The target is a four-helix bundle protein from Gemmatimonadota: MGDFRKLVAWQEAKRLAVLSRDAISTLPRDEAFALGAQWRRAAYSVSLNIAEGATQSSPRQFRRYLEIAKGSLDELQGVLELAEALGYVSGTRLSELRLARTHCARLVTGLTRRIAALSGNASPRNASSGNR

The starting binder is a nanobody of 122 residues: QVQLVESGGGLVQPGGSLRLSCAASGFNISDYLMTWVRQAPGKGPEWIADIFGDGGVLRDDSTKGRFTISRDNAKNTLYLQMTSLKPEDTALYYCTATNIFQVTEPDSSEYRGPGTQVTVSS

Predicted structure:
Amino acid sequence: MGDFRKLVAWQEAKRLAVLSRDAISTLPRDEAFALGAQWRRAAYSVSLNIAEGATQSSPRQFRRYLEIAKGSLDELQGVLELAEALGYVSGTRLSELRLARTHCARLVTGLTRRIAALSGNASPRNASSGNR
Amino acid sequence: QVQLVESGGGLVQPGGSLRLSCAASGFNISDYLMTWVRQAPGKGPEWIADIFGDGGVLRDDSTKGRFTISRDNAKNTLYLQMTSLKPEDTALYYCTATNIFQVTEPDSSEYRGPGTQVTVSS
């Protein structure tokens, strides 16, 4: 796969990680080992798994890492909803986080589908695939 | 020369329909993630739908039942069929093309058209 830094999905995952770090820094100190820790782990997991997958020698192995990245993006959706409900994030910051997470999820999904087609294990196409 | 050119916008009454086109040149749309985006005055860009290289689609839930993304690879053209249009659909609509697999330069990873205006008003 060459340089993972050339992947659009990785670039967006890096941006999501930076946005997440900034938001986590504003949490109450007692959240450092609770929501903050879970948020940080999920946010960093996205970019790190894209990068790890890109170094793999097979498309099937790359896809496995992309599936892990997608799971972390799904977790981040829940983290953002919880952070909003608890009053920790709102307004422009929340909007930017949601947009970055969603954009990253779309890019990871696209990359996963492309890799699946290369491996010859692609499922029949579904015209209304979900966002989950 | 890479180029995306949208057309088909215009003034339409609520409840009406429009079909937008995005003609691509300089690359094959089947090799890219093709996307429709809209931007209303005073708002940030809003993603509408993607069509992947394999023909699979993702759509935003808010327009999912009314807007349909499609393509014609032989004509190298992307489409957005819009129905049941509402005043809140008023926006500049543009397409993008993203090389999702790998790019040689960071600023060439996404191509973007100038857009076509859609105005829904009575």

Residues are numbered sequentially along each chain, not by an antibody scheme. All structures here are computed models, and all effects on binding are predicted from them, not measured.

The site centers on a target helix that presents the arginines R106, R113 and R114 alongside a nonpolar patch formed by L107, G110, L111, I115 and L118. In the binder's CDR2, D50 forms a salt bridge with target R106 and D54 with target R113, while binder F52 and L58 lie along the helix. The binder's framework residue W47 also rests against target R106. Its CDR3 covers the nonpolar patch with I100 and F101 and reaches the target's N-terminal region.

The first variant carries I100M, replacing a CDR3 isoleucine that sits against target L107, G110 and L111. Following this mutation, the complex shows improved predicted binding. Methionine keeps those neighbors and adds target R114, probably because its longer, flexible chain can reach the arginine's hydrocarbon stem. This variant becomes the current lead.

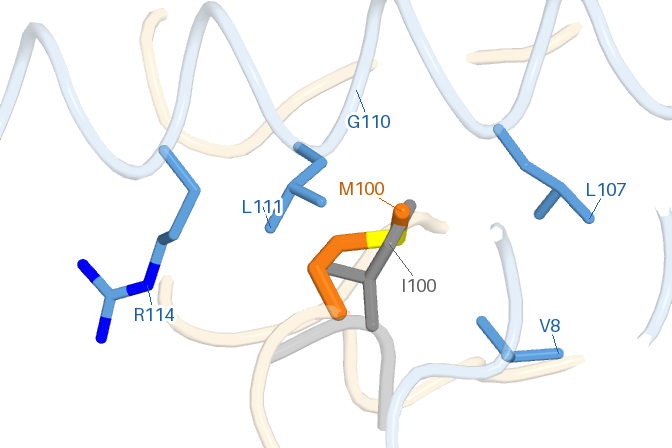
I100M is shown near target L107, G110, L111 and R114, with the old side chain in gray, the new one in orange and target residues in blue. The close-ups each come from a single predicted structure, whose polar contacts are dashed; a bond that most other predictions lack is treated as absent in the text.

Next comes L33M+F101Y. Binder L33, in CDR1, grazes target L107, while binder F101 lies against target L111, R114, I115 and L118. In predicted binding, the pair makes the binder superior to the current lead. M33 lightly touches target R106 and L107, and Y101 retains target L111, R114 and I115, although a backbone hydrogen bond between binder V103 and target K6 is lost. Tyrosine may suit a nonpolar patch bordered by arginine, but neither mutation can be credited alone. Both are carried forward.

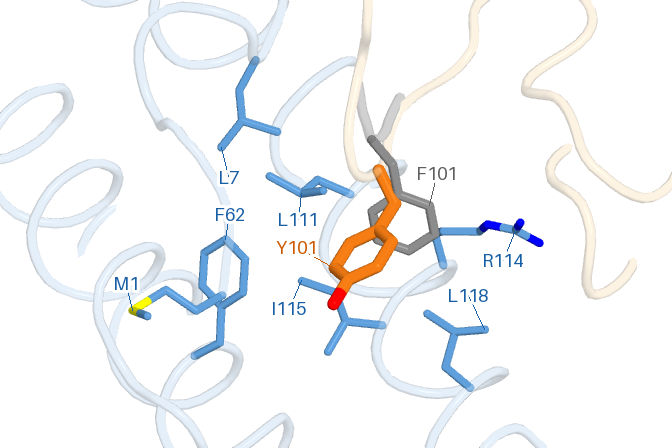
F101Y is shown with target L111, R114, I115 and L118.

The F52H variant alters a CDR2 ring that covers target T109, G110 and R113. It is predicted to be a weaker binder than the current lead. Histidine keeps only target R113, suggesting that a smaller, more polar ring is a poorer cover for the flat surface around a helix glycine. The lead keeps F52.

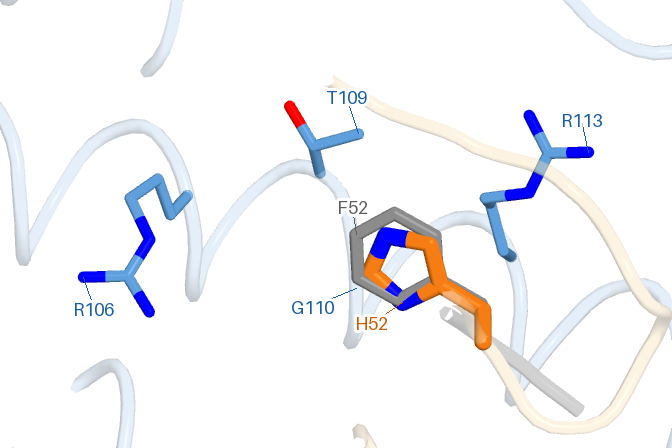
F52H is shown with target T109, G110 and R113.

L58F replaces a CDR2 leucine that rests on target R106 and T109. With it in place, the target is expected to be engaged far worse than by the current lead. The phenylalanine contacts target A105 and R106 but leaves T109, and binder D50 gains packing against target R106. The rigid ring may be unable to settle where the branched leucine fits, and L58 stays.

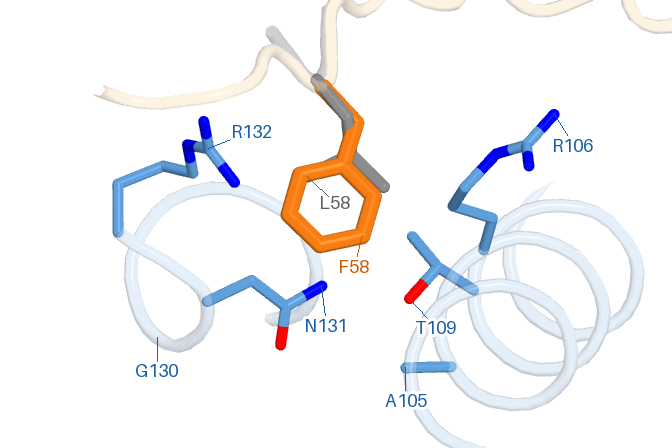
L58F is shown with target A105, R106 and T109.

D50Y+T104D changes the aspartate paired with target R106 and a CDR3 threonine that brushes target K6. Incorporating both is predicted to reduce affinity sharply. The variant cannot be placed reliably on the target, so its contacts are unknown. Loss of the salt bridge is a plausible cause, though T104D may contribute. Neither is kept.

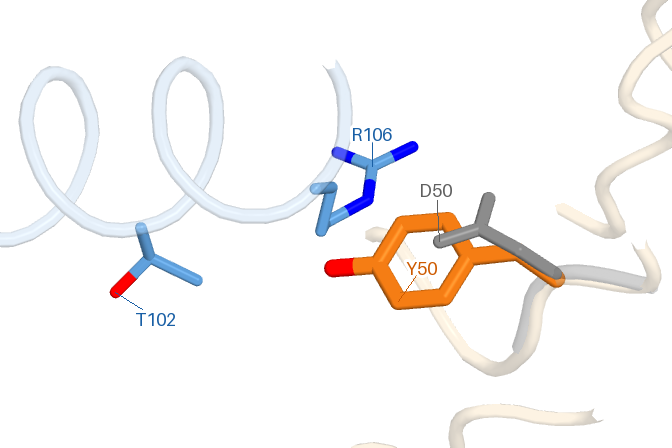
D50Y is shown near target T102 and R106, with the variant laid onto the current lead's pose.

D54N swaps the aspartate that leans on target R113, and pairs with its charge, for the corresponding amide. Following this mutation, the modelled complex shows severely impaired binding. No dependable binding arrangement emerges. Because asparagine is nearly the same size as aspartate, the missing negative charge is the likeliest explanation. The lead retains D54.

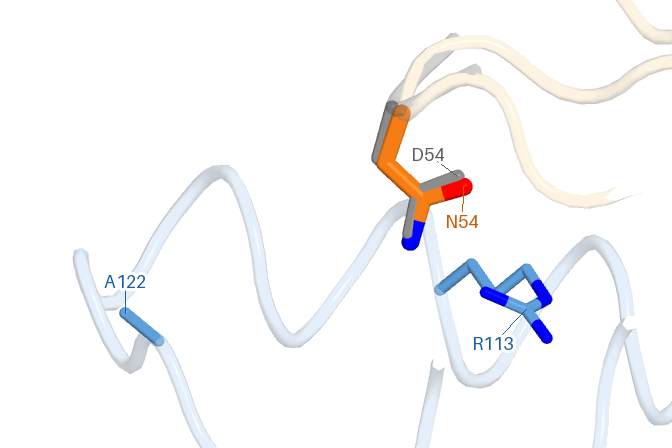
D54N is shown with target R113 and A122.

G55V+V103L changes a CDR2 glycine and a CDR3 valine, neither in consistent contact with the target in the current lead. In computed binding, the pair makes the binder far inferior. Its position on the target is uncertain, so contacts offer no explanation. Glycine allows backbone angles that valine disfavors, which could matter beside binder D54, but the two mutations are not separated. Both are dropped.

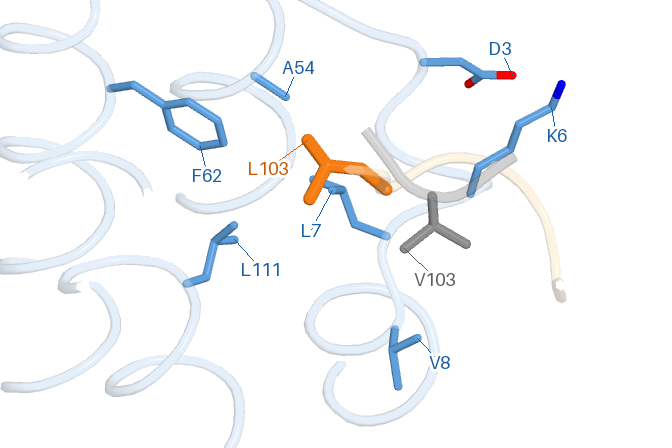
V103L is shown near target K6, L7 and V8, with the variant superimposed on the current lead's pose.

The D31S+R59H variant changes a CDR1 aspartate that skims target R114 and a CDR2 arginine with no lasting target contact. It is predicted to be neither clearly stronger nor weaker than the current lead. S31 still skims target R114, H59 stays out of contact, and binder D50 adds packing against target R106. These peripheral charges seem to contribute little, and the lead is unchanged.

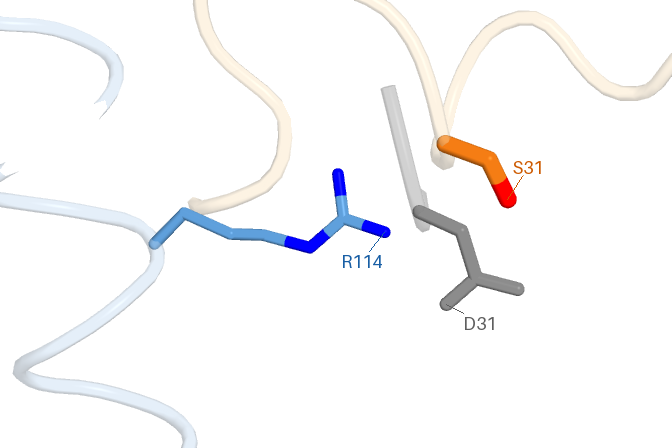
D31S is shown with target R114.

D50P+T104P puts proline in place of both the salt-bridge partner of target R106 and the threonine near target K6. With these in place, the target is expected to be engaged much worse than by the current lead. Modelling yields no trustworthy complex. Besides removing the charge at binder position 50, the prolines restrict the backbone and remove its amide hydrogens, so local distortion is also possible. The variant is set aside.

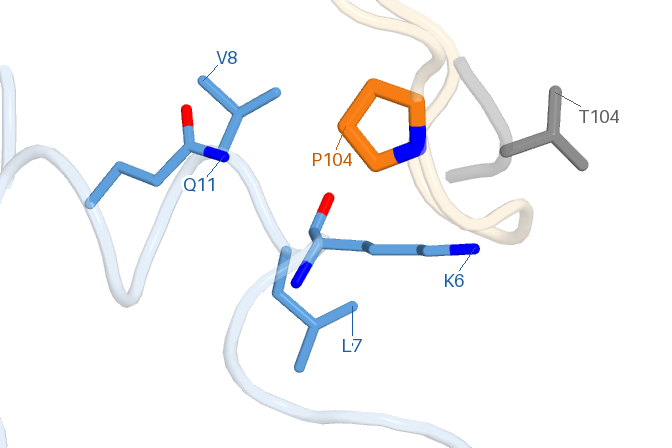
T104P is shown near target K6, L7, V8 and Q11, with the variant laid onto the current lead's pose.

D54I+Y101W replaces the aspartate paired with target R113 and the tyrosine lying on target L111, R114 and I115. Incorporating the pair is predicted to cut affinity greatly. The interface is too uncertain to describe. Given the result for D54N, losing the charge could be enough, which leaves open whether tryptophan fits at binder position 101. Neither mutation is retained.

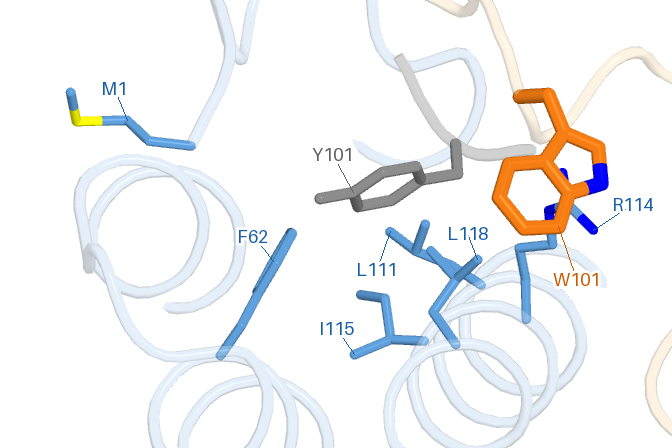
Y101W is shown near target L111, R114, I115 and L118, with the variant overlaid on the current lead's pose.

G56L adds a side chain to a CDR2 glycine that only just reaches target R113. In predicted binding, it makes the binder inferior to the current lead. The leucine now presses against target R113, while binder F52 loses its contact with that arginine. The new contact apparently comes at the expense of a more useful one, and G56 stays.

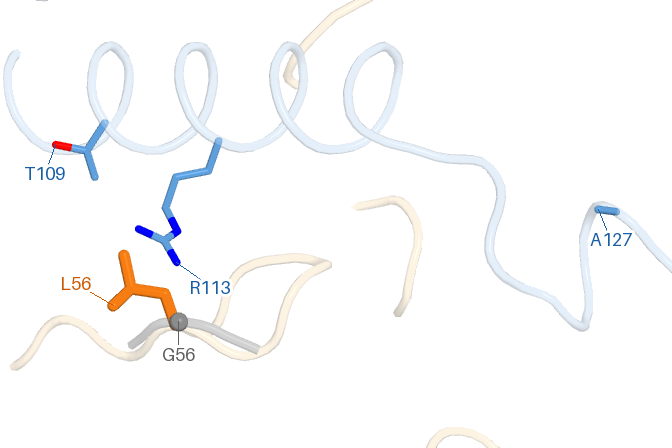
G56L is shown with target T109, R113 and A127.

The G55F+V103E variant places an aromatic ring and an acid at two binder positions that lack stable target contacts. It is predicted to be by far the weaker binder. No reliable placement is found, so the cause is unclear. Both variants that replace G55 fare badly, but both also replace V103, and either position could be responsible. The current lead stands.

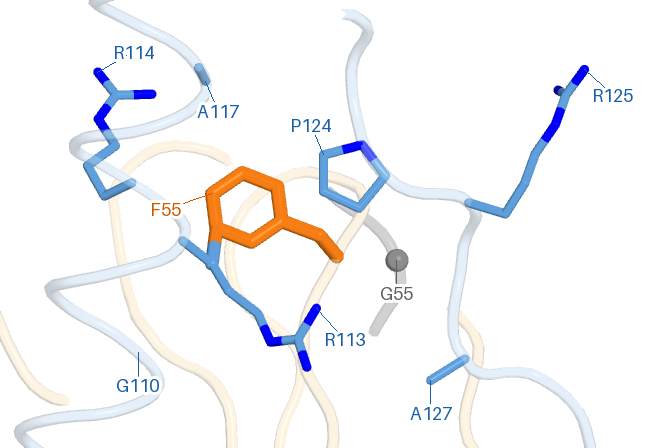
G55F is shown with target G110, R113, R114 and A117.

D54N+Y101F neutralizes the partner of target R113 and removes the hydroxyl from the ring against target L111, R114 and I115. With both in place, the target is expected to be engaged far worse than by the current lead. The binding geometry is again unresolved. D54N alone behaves the same way, so this says little about the hydroxyl. Neither is adopted.

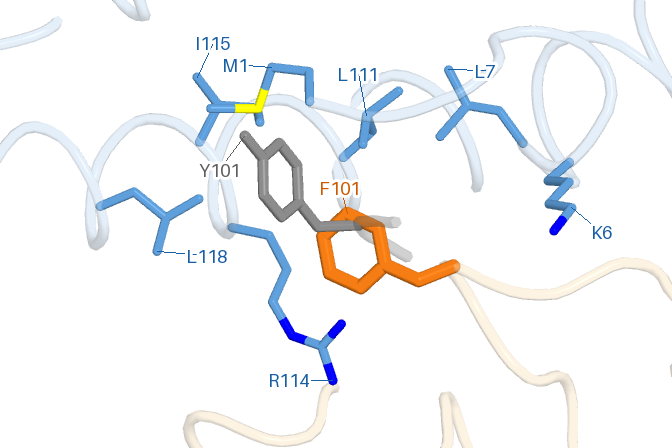
Y101F is shown with target L7, L111, R114, I115 and L118.

V57Q+M100V changes a CDR2 valine with no persistent target contact and the methionine that, in the current lead, lies on target L107, G110 and L111. Incorporating the pair is predicted to boost affinity. Q57 makes no regular contact, V100 sits against target G110, L111 and R114, and binder M33 now settles onto target R106 and L107.

The compact valine may leave room for M33 to approach the helix. Since I100M was also favorable, when binder position 33 was still leucine, the preferred size at position 100 may depend on its neighbors. An indirect contribution from V57Q cannot be excluded. The variant, with both mutations, becomes the current lead.

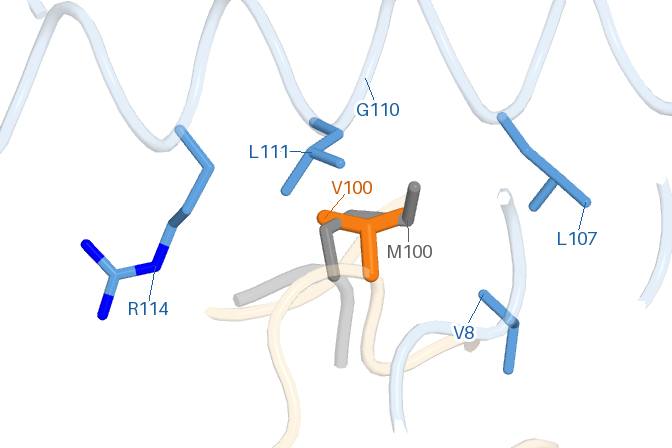
M100V is shown with target V8, L107, G110, L111 and R114.

D54N is now made in this lead, where the aspartate still lies against target R113 and forms a salt bridge with it. Following the mutation, the complex shows greatly impaired predicted binding. This time the asparagine is modelled with a hydrogen bond to target R113. A neutral hydrogen bond thus appears to be a poor substitute for the charge pair.

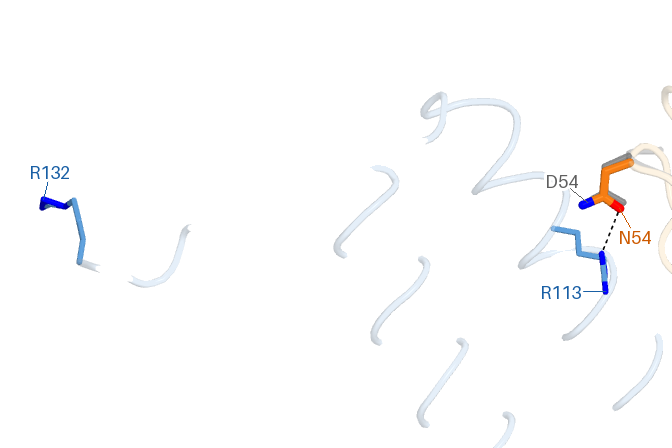
D54N is shown with target R113 and R132.

D54G+Q102G removes the side chains of that same aspartate and of a CDR3 glutamine that grazes target K6 and L7. In computed binding, the pair makes the binder far inferior to the current lead. G54 has only a glancing contact with target R132, G102 has no consistent partner, and binder Y101 trades target L111 for M1. The lost salt bridge probably accounts for much of the drop, and a looser CDR3 may add to it. Both are discarded.

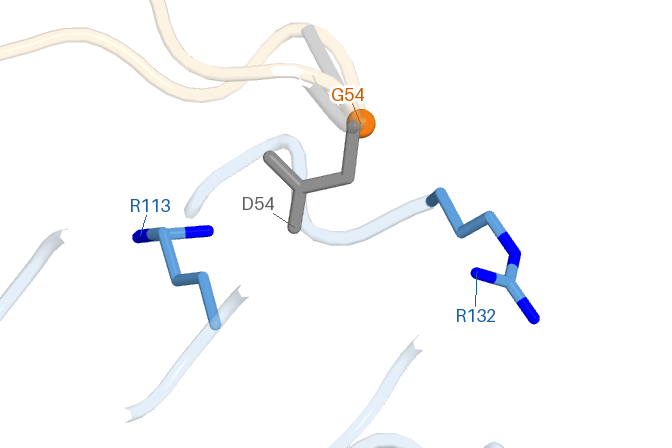
D54G is shown with target R113 and R132.

The M33D+Y101F variant changes the methionine on target R106 and L107 and the tyrosine that now spans target L7, L111, R114, I115 and L118. It is predicted to be a much weaker binder than the current lead. D33 merely brushes target G110, F101 lacks the contact with target L118, and the whole binder shifts. Binder L58 loses target R106 and binder V100 loses target G110. Meanwhile binder P45 meets target L99, and binder V103 touches target Q11 and forms a backbone hydrogen bond with target K6.

A short, charged side chain probably cannot replace methionine against a leucine and an arginine's stem, even with a positive charge nearby. Y101F may share the responsibility, and neither is kept.

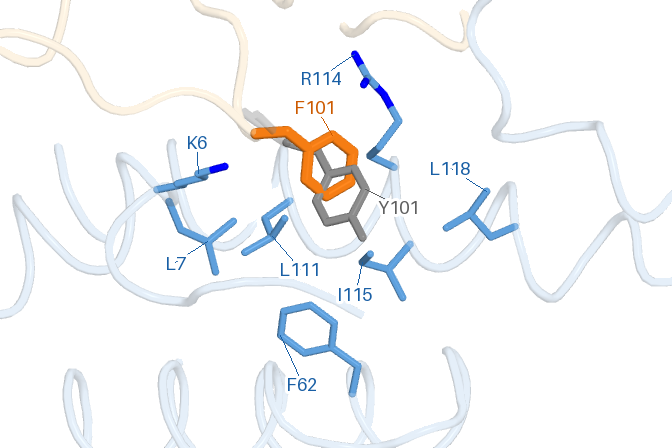
Y101F is shown with target L7, L111, R114, I115 and L118.

M33E+D54E puts glutamate in place of the methionine on target R106 and L107 and the aspartate paired with target R113. With both in place, the target is expected to be engaged far worse than by the current lead. No credible arrangement of the complex is obtained. Charge at binder position 33 may again be unfavorable, or the longer acid at position 54 may misalign the salt bridge. The lead remains as it was.

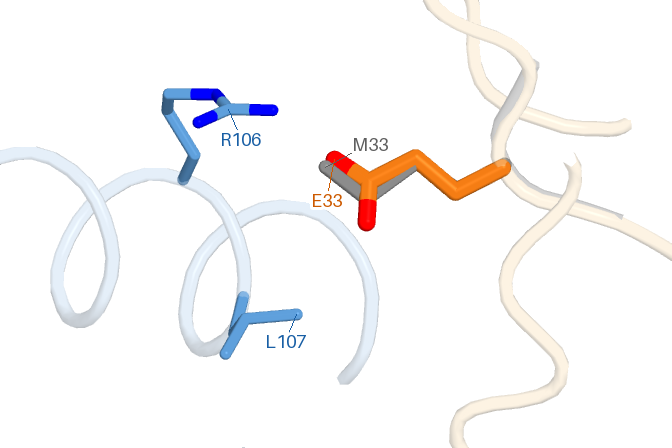
M33E is shown near target R106 and L107, with the variant laid onto the current lead's pose.

The best design in the series is the lead produced by V57Q+M100V, which differs from the start by L33M+V57Q+I100V+F101Y. It is predicted to bind far better than the start, and its interface is modelled with confidence.

Its sequence is: QVQLVESGGGLVQPGGSLRLSCAASGFNISDYMMTWVRQAPGKGPEWIADIFGDGGQLRDDSTKGRFTISRDNAKNTLYLQMTSLKPEDTALYYCTATNVYQVTEPDSSEYRGPGTQVTVSS

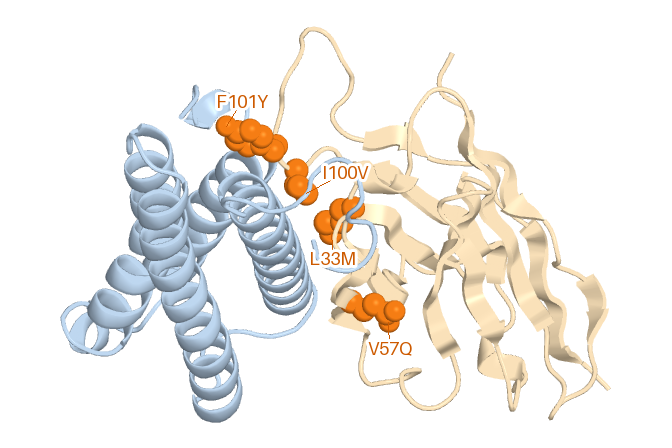
The final complex is shown with the target in pale blue, the binder in pale orange and the side chains that differ from the start as orange spheres.

Against this target, the predictions favor a binder that pairs acids with exposed arginines and covers the neighboring helix surface with well-fitted, largely nonpolar side chains. The clearest preference is for aspartate at binder position 54, opposite target R113, where even asparagine is very costly. Binder D50 appears to play the same role at target R106, although it is only ever changed alongside another residue. Around these salt bridges, phenylalanine is favored over histidine at binder position 52, leucine over phenylalanine at 58, and glycine over leucine at 56.

On the nonpolar patch, the favored combination is binder M33 against target R106 and L107, binder V100 against target G110, L111 and R114, and binder Y101 across target L7, L111, R114, I115 and L118. Each arrives with a second mutation, so their individual shares are unknown. Binder W47 against target T102 and R106, and a salt bridge from binder E105 to target K6, complete the modelled interface, though neither position is varied.

The predictions argue against removing the interface aspartates or crowding CDR2 with larger side chains. Less directly, through paired mutations, they also disfavor an acid at binder position 33, prolines at 50 and 104, and replacing G55 and V103 together.